Substitutions in a nanobody against stage II sporulation protein R

A site built mostly from beta strands poses an awkward chemical problem. Hydrophobic side chains lie among charged ones and exposed peptide groups, and a binder has to cover the former while repaying the polar groups for the water they lose. Here that surface belongs to stage II sporulation protein R from Lachnospiraceae, possibly a single domain of it, and the binder is a 115-residue nanobody. All the structures are computed models, and the binding outcomes are predicted from them rather than measured.

The target sequence is: MNKNWKKGIFFLLLFLAVMPMIHMYREQRMQKEIAEKILRFHVIANSDSREDQELKLKVRDAVGLYMKDQMKEVTNRKEAEETANANLKKIEKVAEDVIAKEGRSYTVNAFIGPVDFPLKTYGAYSFPAGTYEAVEVVIGEGAGKNWWCVMYPNMCFQGSMYEVIDEKAETSLQEVLTQEEYDSIIEDSDYKIQFKYLSFLNHYL

The starting nanobody is: EVQLVESGGGLVQTGDSLRLSCAASGSNVSHSLMAWFRQAPGKQRELVARVSGSGETYYADFAKVRFTISRDTAKQTVYLQMSSLRPEDTAVYYCAVPYFEDTYWGQGTQVTVSS

Predicted structure:
Amino acid sequence: MNKNWKKGIFFLLLFLAVMPMIHMYREQRMQKEIAEKILRFHVIANSDSREDQELKLKVRDAVGLYMKDQMKEVTNRKEAEETANANLKKIEKVAEDVIAKEGRSYTVNAFIGPVDFPLKTYGAYSFPAGTYEAVEVVIGEGAGKNWWCVMYPNMCFQGSMYEVIDEKAETSLQEVLTQEEYDSIIEDSDYKIQFKYLSFLNHYL
Amino acid sequence: EVQLVESGGGLVQTGDSLRLSCAASGSNVSHSLMAWFRQAPGKQRELVARVSGSGETYYADFAKVRFTISRDTAKQTVYLQMSSLRPEDTAVYYCAVPYFEDTYWGQGTQVTVSS
């Protein structure tokens, strides 16, 4: 066998071993870079009862709307955090007012800090799992299922996978994220075209 | 998936102290809220205390003076130090962690306080 053939096989095998490690490193770095640029939102219900789960969604909507108004002039995650932190007591009050309107009397505690989020998809956007700075709102005992969204840029009203993406939210993501970061979270036909192209190449290998 | 294992329950006398522990495994919950609940016979389960991922604590009114919640993030463990125990503290104590889409519960540890 030609020594050049054996060297070619060795370098191919080395390439195949290294590429997954480079890919994993890039994905971890990408999540951290995205997390530096967004502020997330997390609401924990009092219980798993239907009434408490419905109440959680009403609290989410009211707090999301209130904070959207408070963040009109915010241009980065740091400013969003400062604004949210300055508003923690008002966030609690907005939530408690919704709760009282629904005939309930739960207390609400709001915090800001690091929170572990799952992979979450909002319309065409999938945000990677990991640690994010977030506003956390706990209703009553906090024994119920959770709701997750993005407070900055505001995407809290886009919880359904079939929901039409607000043009403002799309523009805000493009302004907040680098092109590479934006491309990493958006699900589009370019990814499927690239996969199809790789499948086509299998015929010639 | 999060697995929670409580320990430290038992039979004690009025006035005694007891330390409960809850170890989390299966997933990294270092930034998750962790909580203690209790359920006495014939009563509904109620919050005792919780601690956020950033260390913010909250206590039910009955627990504010006599109980202390703490966590060891490196060990993924939450503790409940209970002091000046009373017969009305007799209950099964549950650890709870809201993690991702669900809240995970341990199987509970029995605390019995005799007169």

Numbering is sequential along each chain and follows no antibody scheme. At the start, the nanobody's CDR1 lies against target P114 to D116, CDR2 covers target N109 and F111, and CDR3 reaches target I44, F117, K120 and N146. The framework rests on target E141 and A143. Each trial makes one substitution in the running best, initially this design.

If V29K is applied to CDR1, binding is predicted to go up. The valine only grazes target D116, whereas the lysine residue makes a backbone hydrogen bond to it, as binder S30 now does too. In CDR3, F100 gains packing on target K120, and E101 pairs its backbone with that of target N146. No salt bridge to the lysine appears, so the benefit probably comes from how the loops settle. K29 is carried forward.

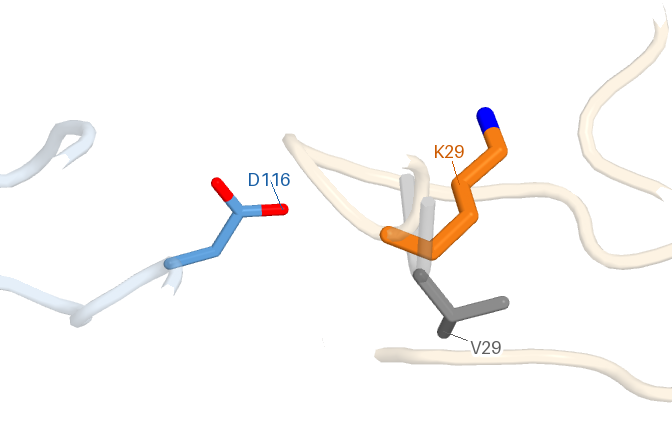
V29K is shown beside target D116, with the old side chain gray, the new one orange and the target blue. In every panel, a dashed line is a polar contact in that particular model; the discussion ignores those that don't recur across predictions.

The S52L variant is predicted to underperform the running best. Serine and leucine both lie against target F111 from this CDR2 position, but with leucine, binder R50 loses its packing on target V138 and binder Y58 its hydrogen bond to target T107. The extra bulk may displace these neighbors, and S52 stays.

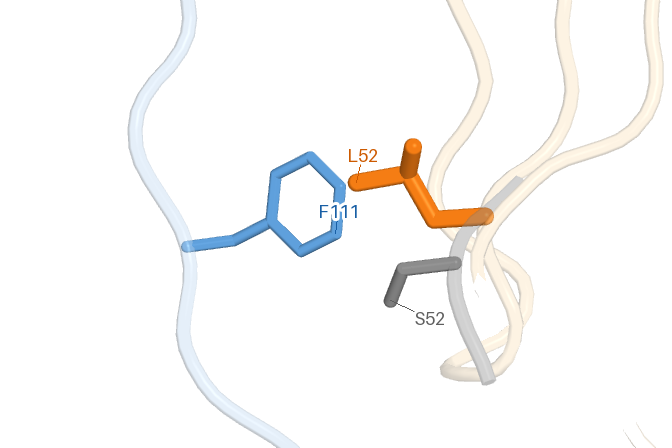
S52L is shown with target F111.

P98V, in CDR3, is expected to weaken the complex. Proline sits against target I44, while valine only brushes that residue and target H42, G142 and N146. Binder H31 gains a hydrogen bond to target D116, but K29 loses its own, and binder F100 leaves target K120. The proline ring plausibly supplies both fit and loop shape, and it is retained.

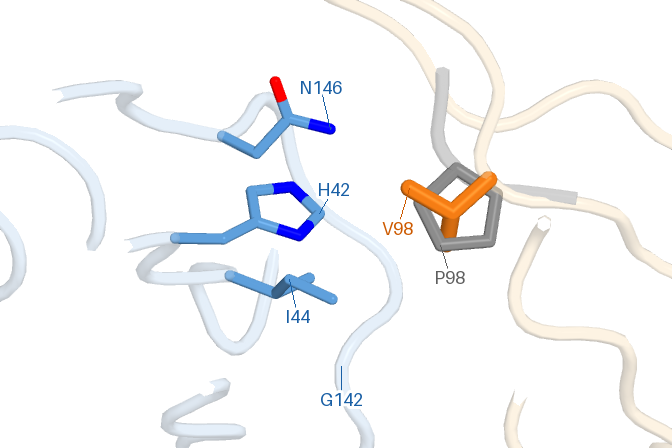
P98V is shown among target H42, I44, G142 and N146.

E101G is a predicted loss for binding. This CDR3 glutamate forms a salt bridge with target K120 and pairs backbones with target N146. Glycine keeps a backbone hydrogen bond to N146 but has no carboxylate for the lysine, and binder S30 and F100 lose backbone bonds as well. The side chain seems to help tether the loop, and E101 remains.

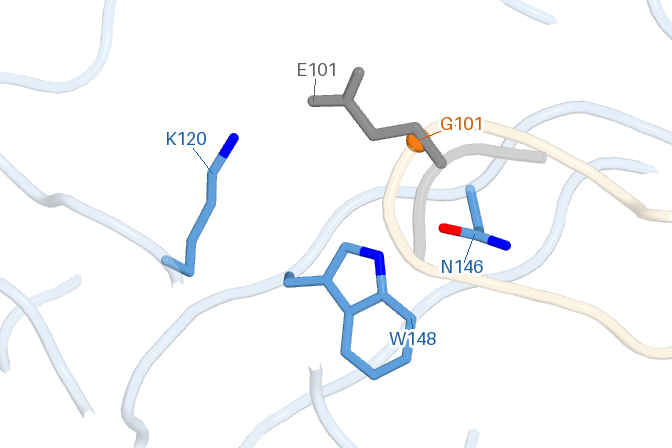
E101G is shown with target K120, N146 and W148.

Variant R50F, modeled against the target, shows a large loss in affinity. The CDR2 arginine lies along target V138 and hydrogen bonds to the backbone of target G140, a bond that a phenyl ring cannot make. The variant cannot be placed reliably on the target, so this explanation rests on the arginine's contacts alone. R50 is kept.

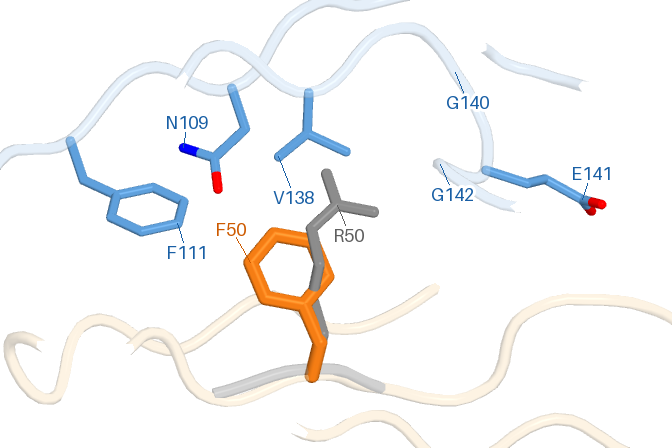
R50F is laid onto the earlier design's pose, near target N109, F111, V138 and G140.

With S54G in CDR2, binding is predicted to rise. The serine's hydrogen bond to the backbone of target I112 disappears, and glycine only skims target P114, while binder H31 gains a hydrogen bond to target T131. The local contacts do not explain the gain, though glycine may let the turn relax. G54 joins K29 in the running best.

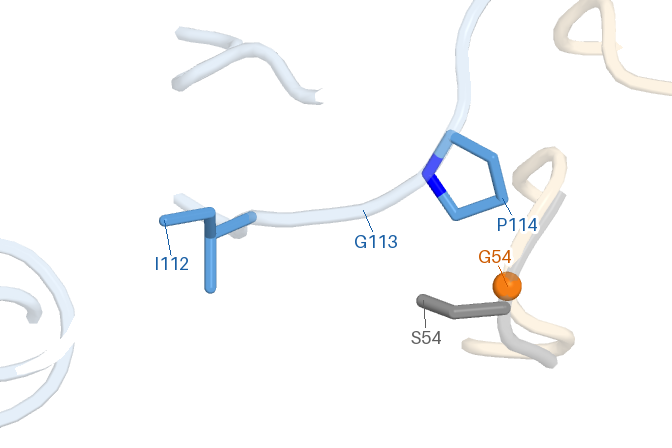
S54G is shown beside target I112, G113 and P114.

The E101S variant falls far below the running best in predicted binding. In the current model, the glutamate pairs backbones with target N146 and hydrogen bonds to target Y162. Serine holds no consistent contact, and the nanobody shifts, losing the bond from its H31 to target T131 and the packing of its P98 on target I44. Taken with E101G, this suggests that the position needs a side chain long enough to reach polar partners. The glutamate stays.

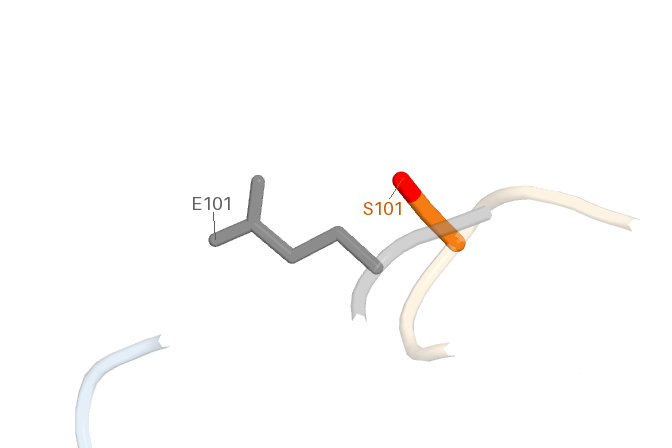
E101S is shown with the old binder laid onto the new pose, where no target residue is near enough to draw.

L33S, in CDR1, is expected to loosen the complex. Leucine rests on the ring of target F111, whereas serine makes only glancing contact with target E136. Binder R50 also moves from the backbone of target G140 to that of E141 and G142, and binder H31 comes off target V115. Losing the hydrophobic contact probably unsettles its surroundings, and L33 is retained.

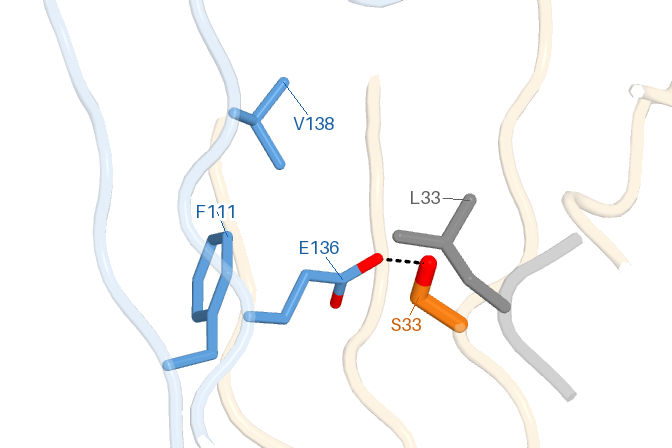
L33S is shown with target F111, E136 and V138.

E56N is a computed gain for binding. Both side chains pack from CDR2 against target F111, and a shorter, neutral amide may suit that ring better than a carboxylate does. The visible changes are in CDR3, where F100 adds packing on target H42, its bond to target N146 becomes backbone to backbone, and T103 bonds to the backbone of target A143. How the effect travels that far is unclear. N56 is carried forward.

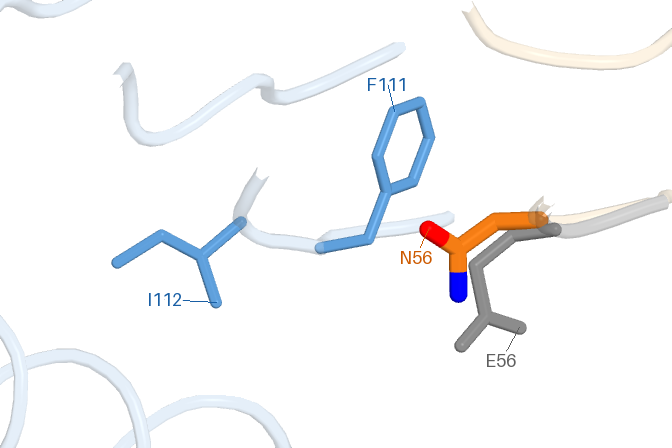
E56N is shown beside target F111 and I112.

Variant R50Q gives a large loss in predicted affinity. Glutamine can donate hydrogen bonds, but it is shorter than arginine and uncharged, and it may be unable to span target V138 and reach the G140 backbone. The modeled placement is too uncertain to confirm this. The arginine remains.

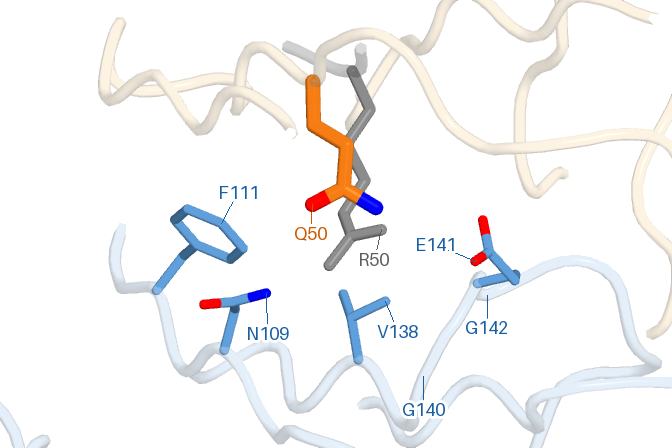
R50Q is shown near target N109, F111, V138 and G140.

If S30Y is applied to CDR1, predicted binding stays about flat. Either residue bonds to target D116 through its backbone, which probably makes the side chain unimportant. Some CDR3 contacts, to target H42, A143 and N146, drop away without a clear cost. The running best keeps S30.

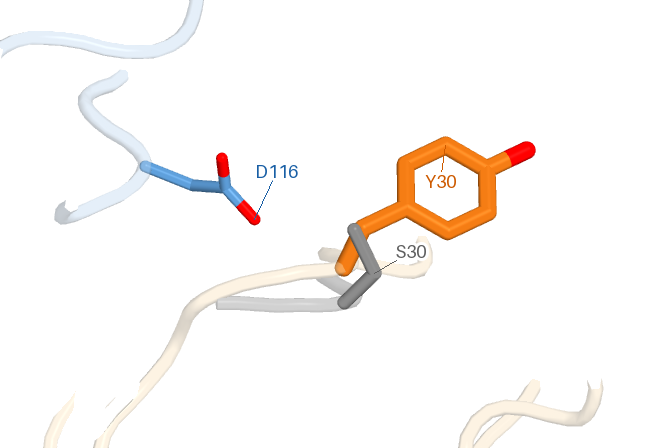
S30Y is shown beside target D116.

The Y99N variant's modeled binding trails the running best. In CDR3, the tyrosine packs against target P118, and aromatic rings are generally good partners for proline. Asparagine trades this for a backbone hydrogen bond to target N146, while binder F100 loses its backbone pairing with that residue and binder E101 its packing on target W148. The new bond apparently does not cover those losses, so Y99 stays.

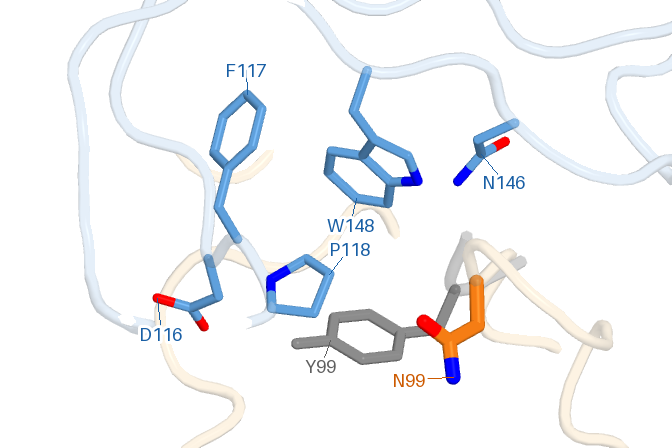
Y99N is shown with target D116, F117, P118, N146 and W148.

Y99P is expected to weaken the complex greatly. Proline likewise gives up target P118 for a backbone bond to target N146, with the same neighboring losses, and binder F100 also leaves target H42. Beyond removing the aromatic ring, proline restricts the backbone, which may account for the heavier penalty. The tyrosine is again kept.

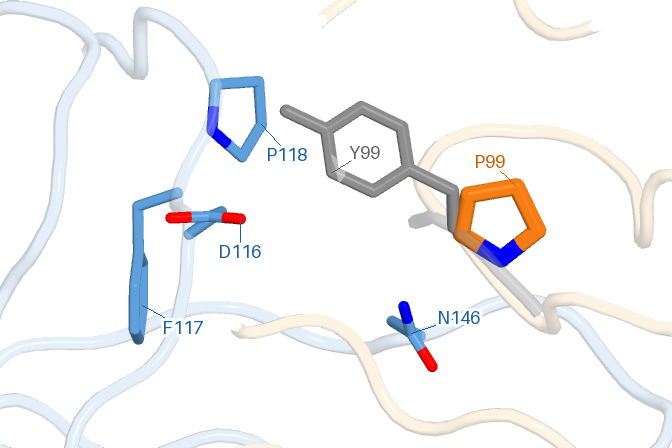
Y99P is shown with target D116, F117, P118 and N146.

G53V, in CDR2, is a modeled loss for binding. Glycine scarcely meets target P114, while valine packs on both G113 and P114. CDR1 rearranges, with K29, S30 and S32 gaining contacts on the same target strand, but H31 loses its packing on target P114 and V115 and its backbone bond to D116. Valine seems to compete for the surface that the histidine uses. G53 remains.

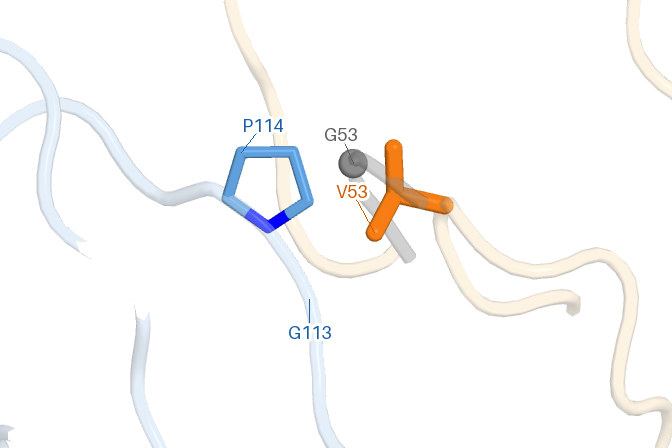
G53V is shown beside target G113 and P114.

Variant R50S, modeled against the target, suffers a large drop in affinity. No dependable pose emerges, and serine is presumably too short to replace the contacts with target V138 and G140. Since aromatic, amide and hydroxyl replacements all fare badly, the position appears to need arginine's combination of reach, charge and hydrogen bond donors. R50 stays.

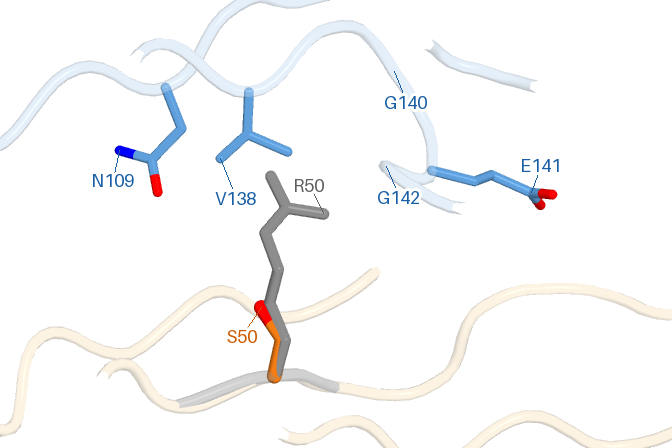
R50S is laid onto the earlier design's pose, near target N109, V138 and G140.

With F100G in CDR3, binding is predicted to go up. Phenylalanine packs against target H42, F117, P118 and W148 and pairs backbones with N146. Glycine gives up the packing and makes backbone hydrogen bonds to target N146 and W148. Binder Y99 now packs on target F117, and binder E101 and D102 gain backbone bonds to target N146, although binder T103 loses its bond to target A143. Removing the ring probably lets the main chain lie closer to the target strand. G100 is adopted.

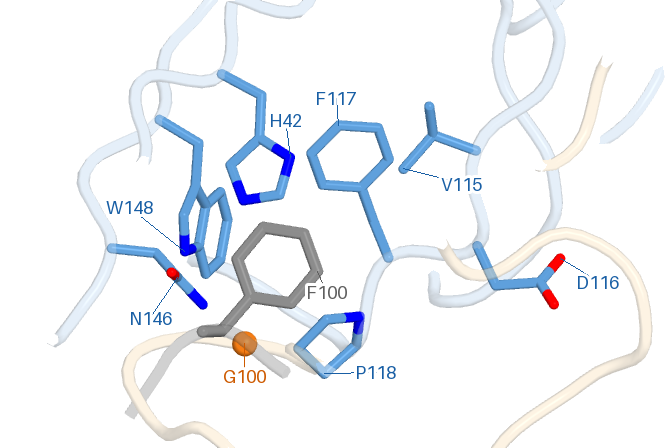
F100G is shown among target H42, F117, P118, N146 and W148.

The best design overall combines V29K, S54G, E56N and F100G. It is predicted to bind far better than the starting nanobody, and its interface is modeled with confidence.

Its sequence is: EVQLVESGGGLVQTGDSLRLSCAASGSNKSHSLMAWFRQAPGKQRELVARVSGGGNTYYADFAKVRFTISRDTAKQTVYLQMSSLRPEDTAVYYCAVPYGEDTYWGQGTQVTVSS

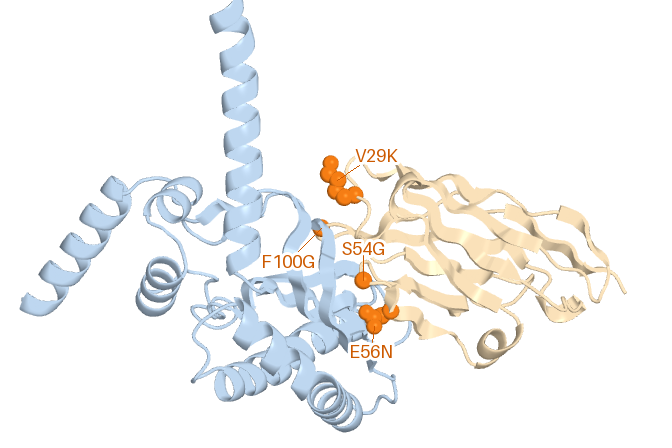
The final complex is shown with the target pale blue, the binder pale orange and the side chains that differ from the start as orange spheres.

Against this target, the predictions favor an arginine at binder position 50, lying over target V138 and bonding to N109 and the G140 backbone. In CDR3 they favor proline at 98 against target I44, an aromatic ring at 99 against target F117 and P118, and glutamate at 101 within reach of target K120. Glycine at binder 100 appears to help this loop bond its backbone to target N146 and W148. The final model also has binder D102 salt-bridged to target K145, and framework F37, L47 and W105 on target E141 and A143, though no trial tests these.

Around target F111, the favored binder residues are a hydrophobic L33, a small S52 and a neutral N56, with glycines at 53 and 54 in the turn. CDR1 does best with lysine at 29, its backbone bonded to target D116 and its H31 seated on target P114 and V115, while binder position 30 tolerates tyrosine. The predictions argue against replacing binder R50, shortening E101, putting proline at 99 or adding bulk at 52 or 53. A larger side chain can add packing here and still lower predicted binding, so each one is best judged along with its effect on its neighbors' contacts.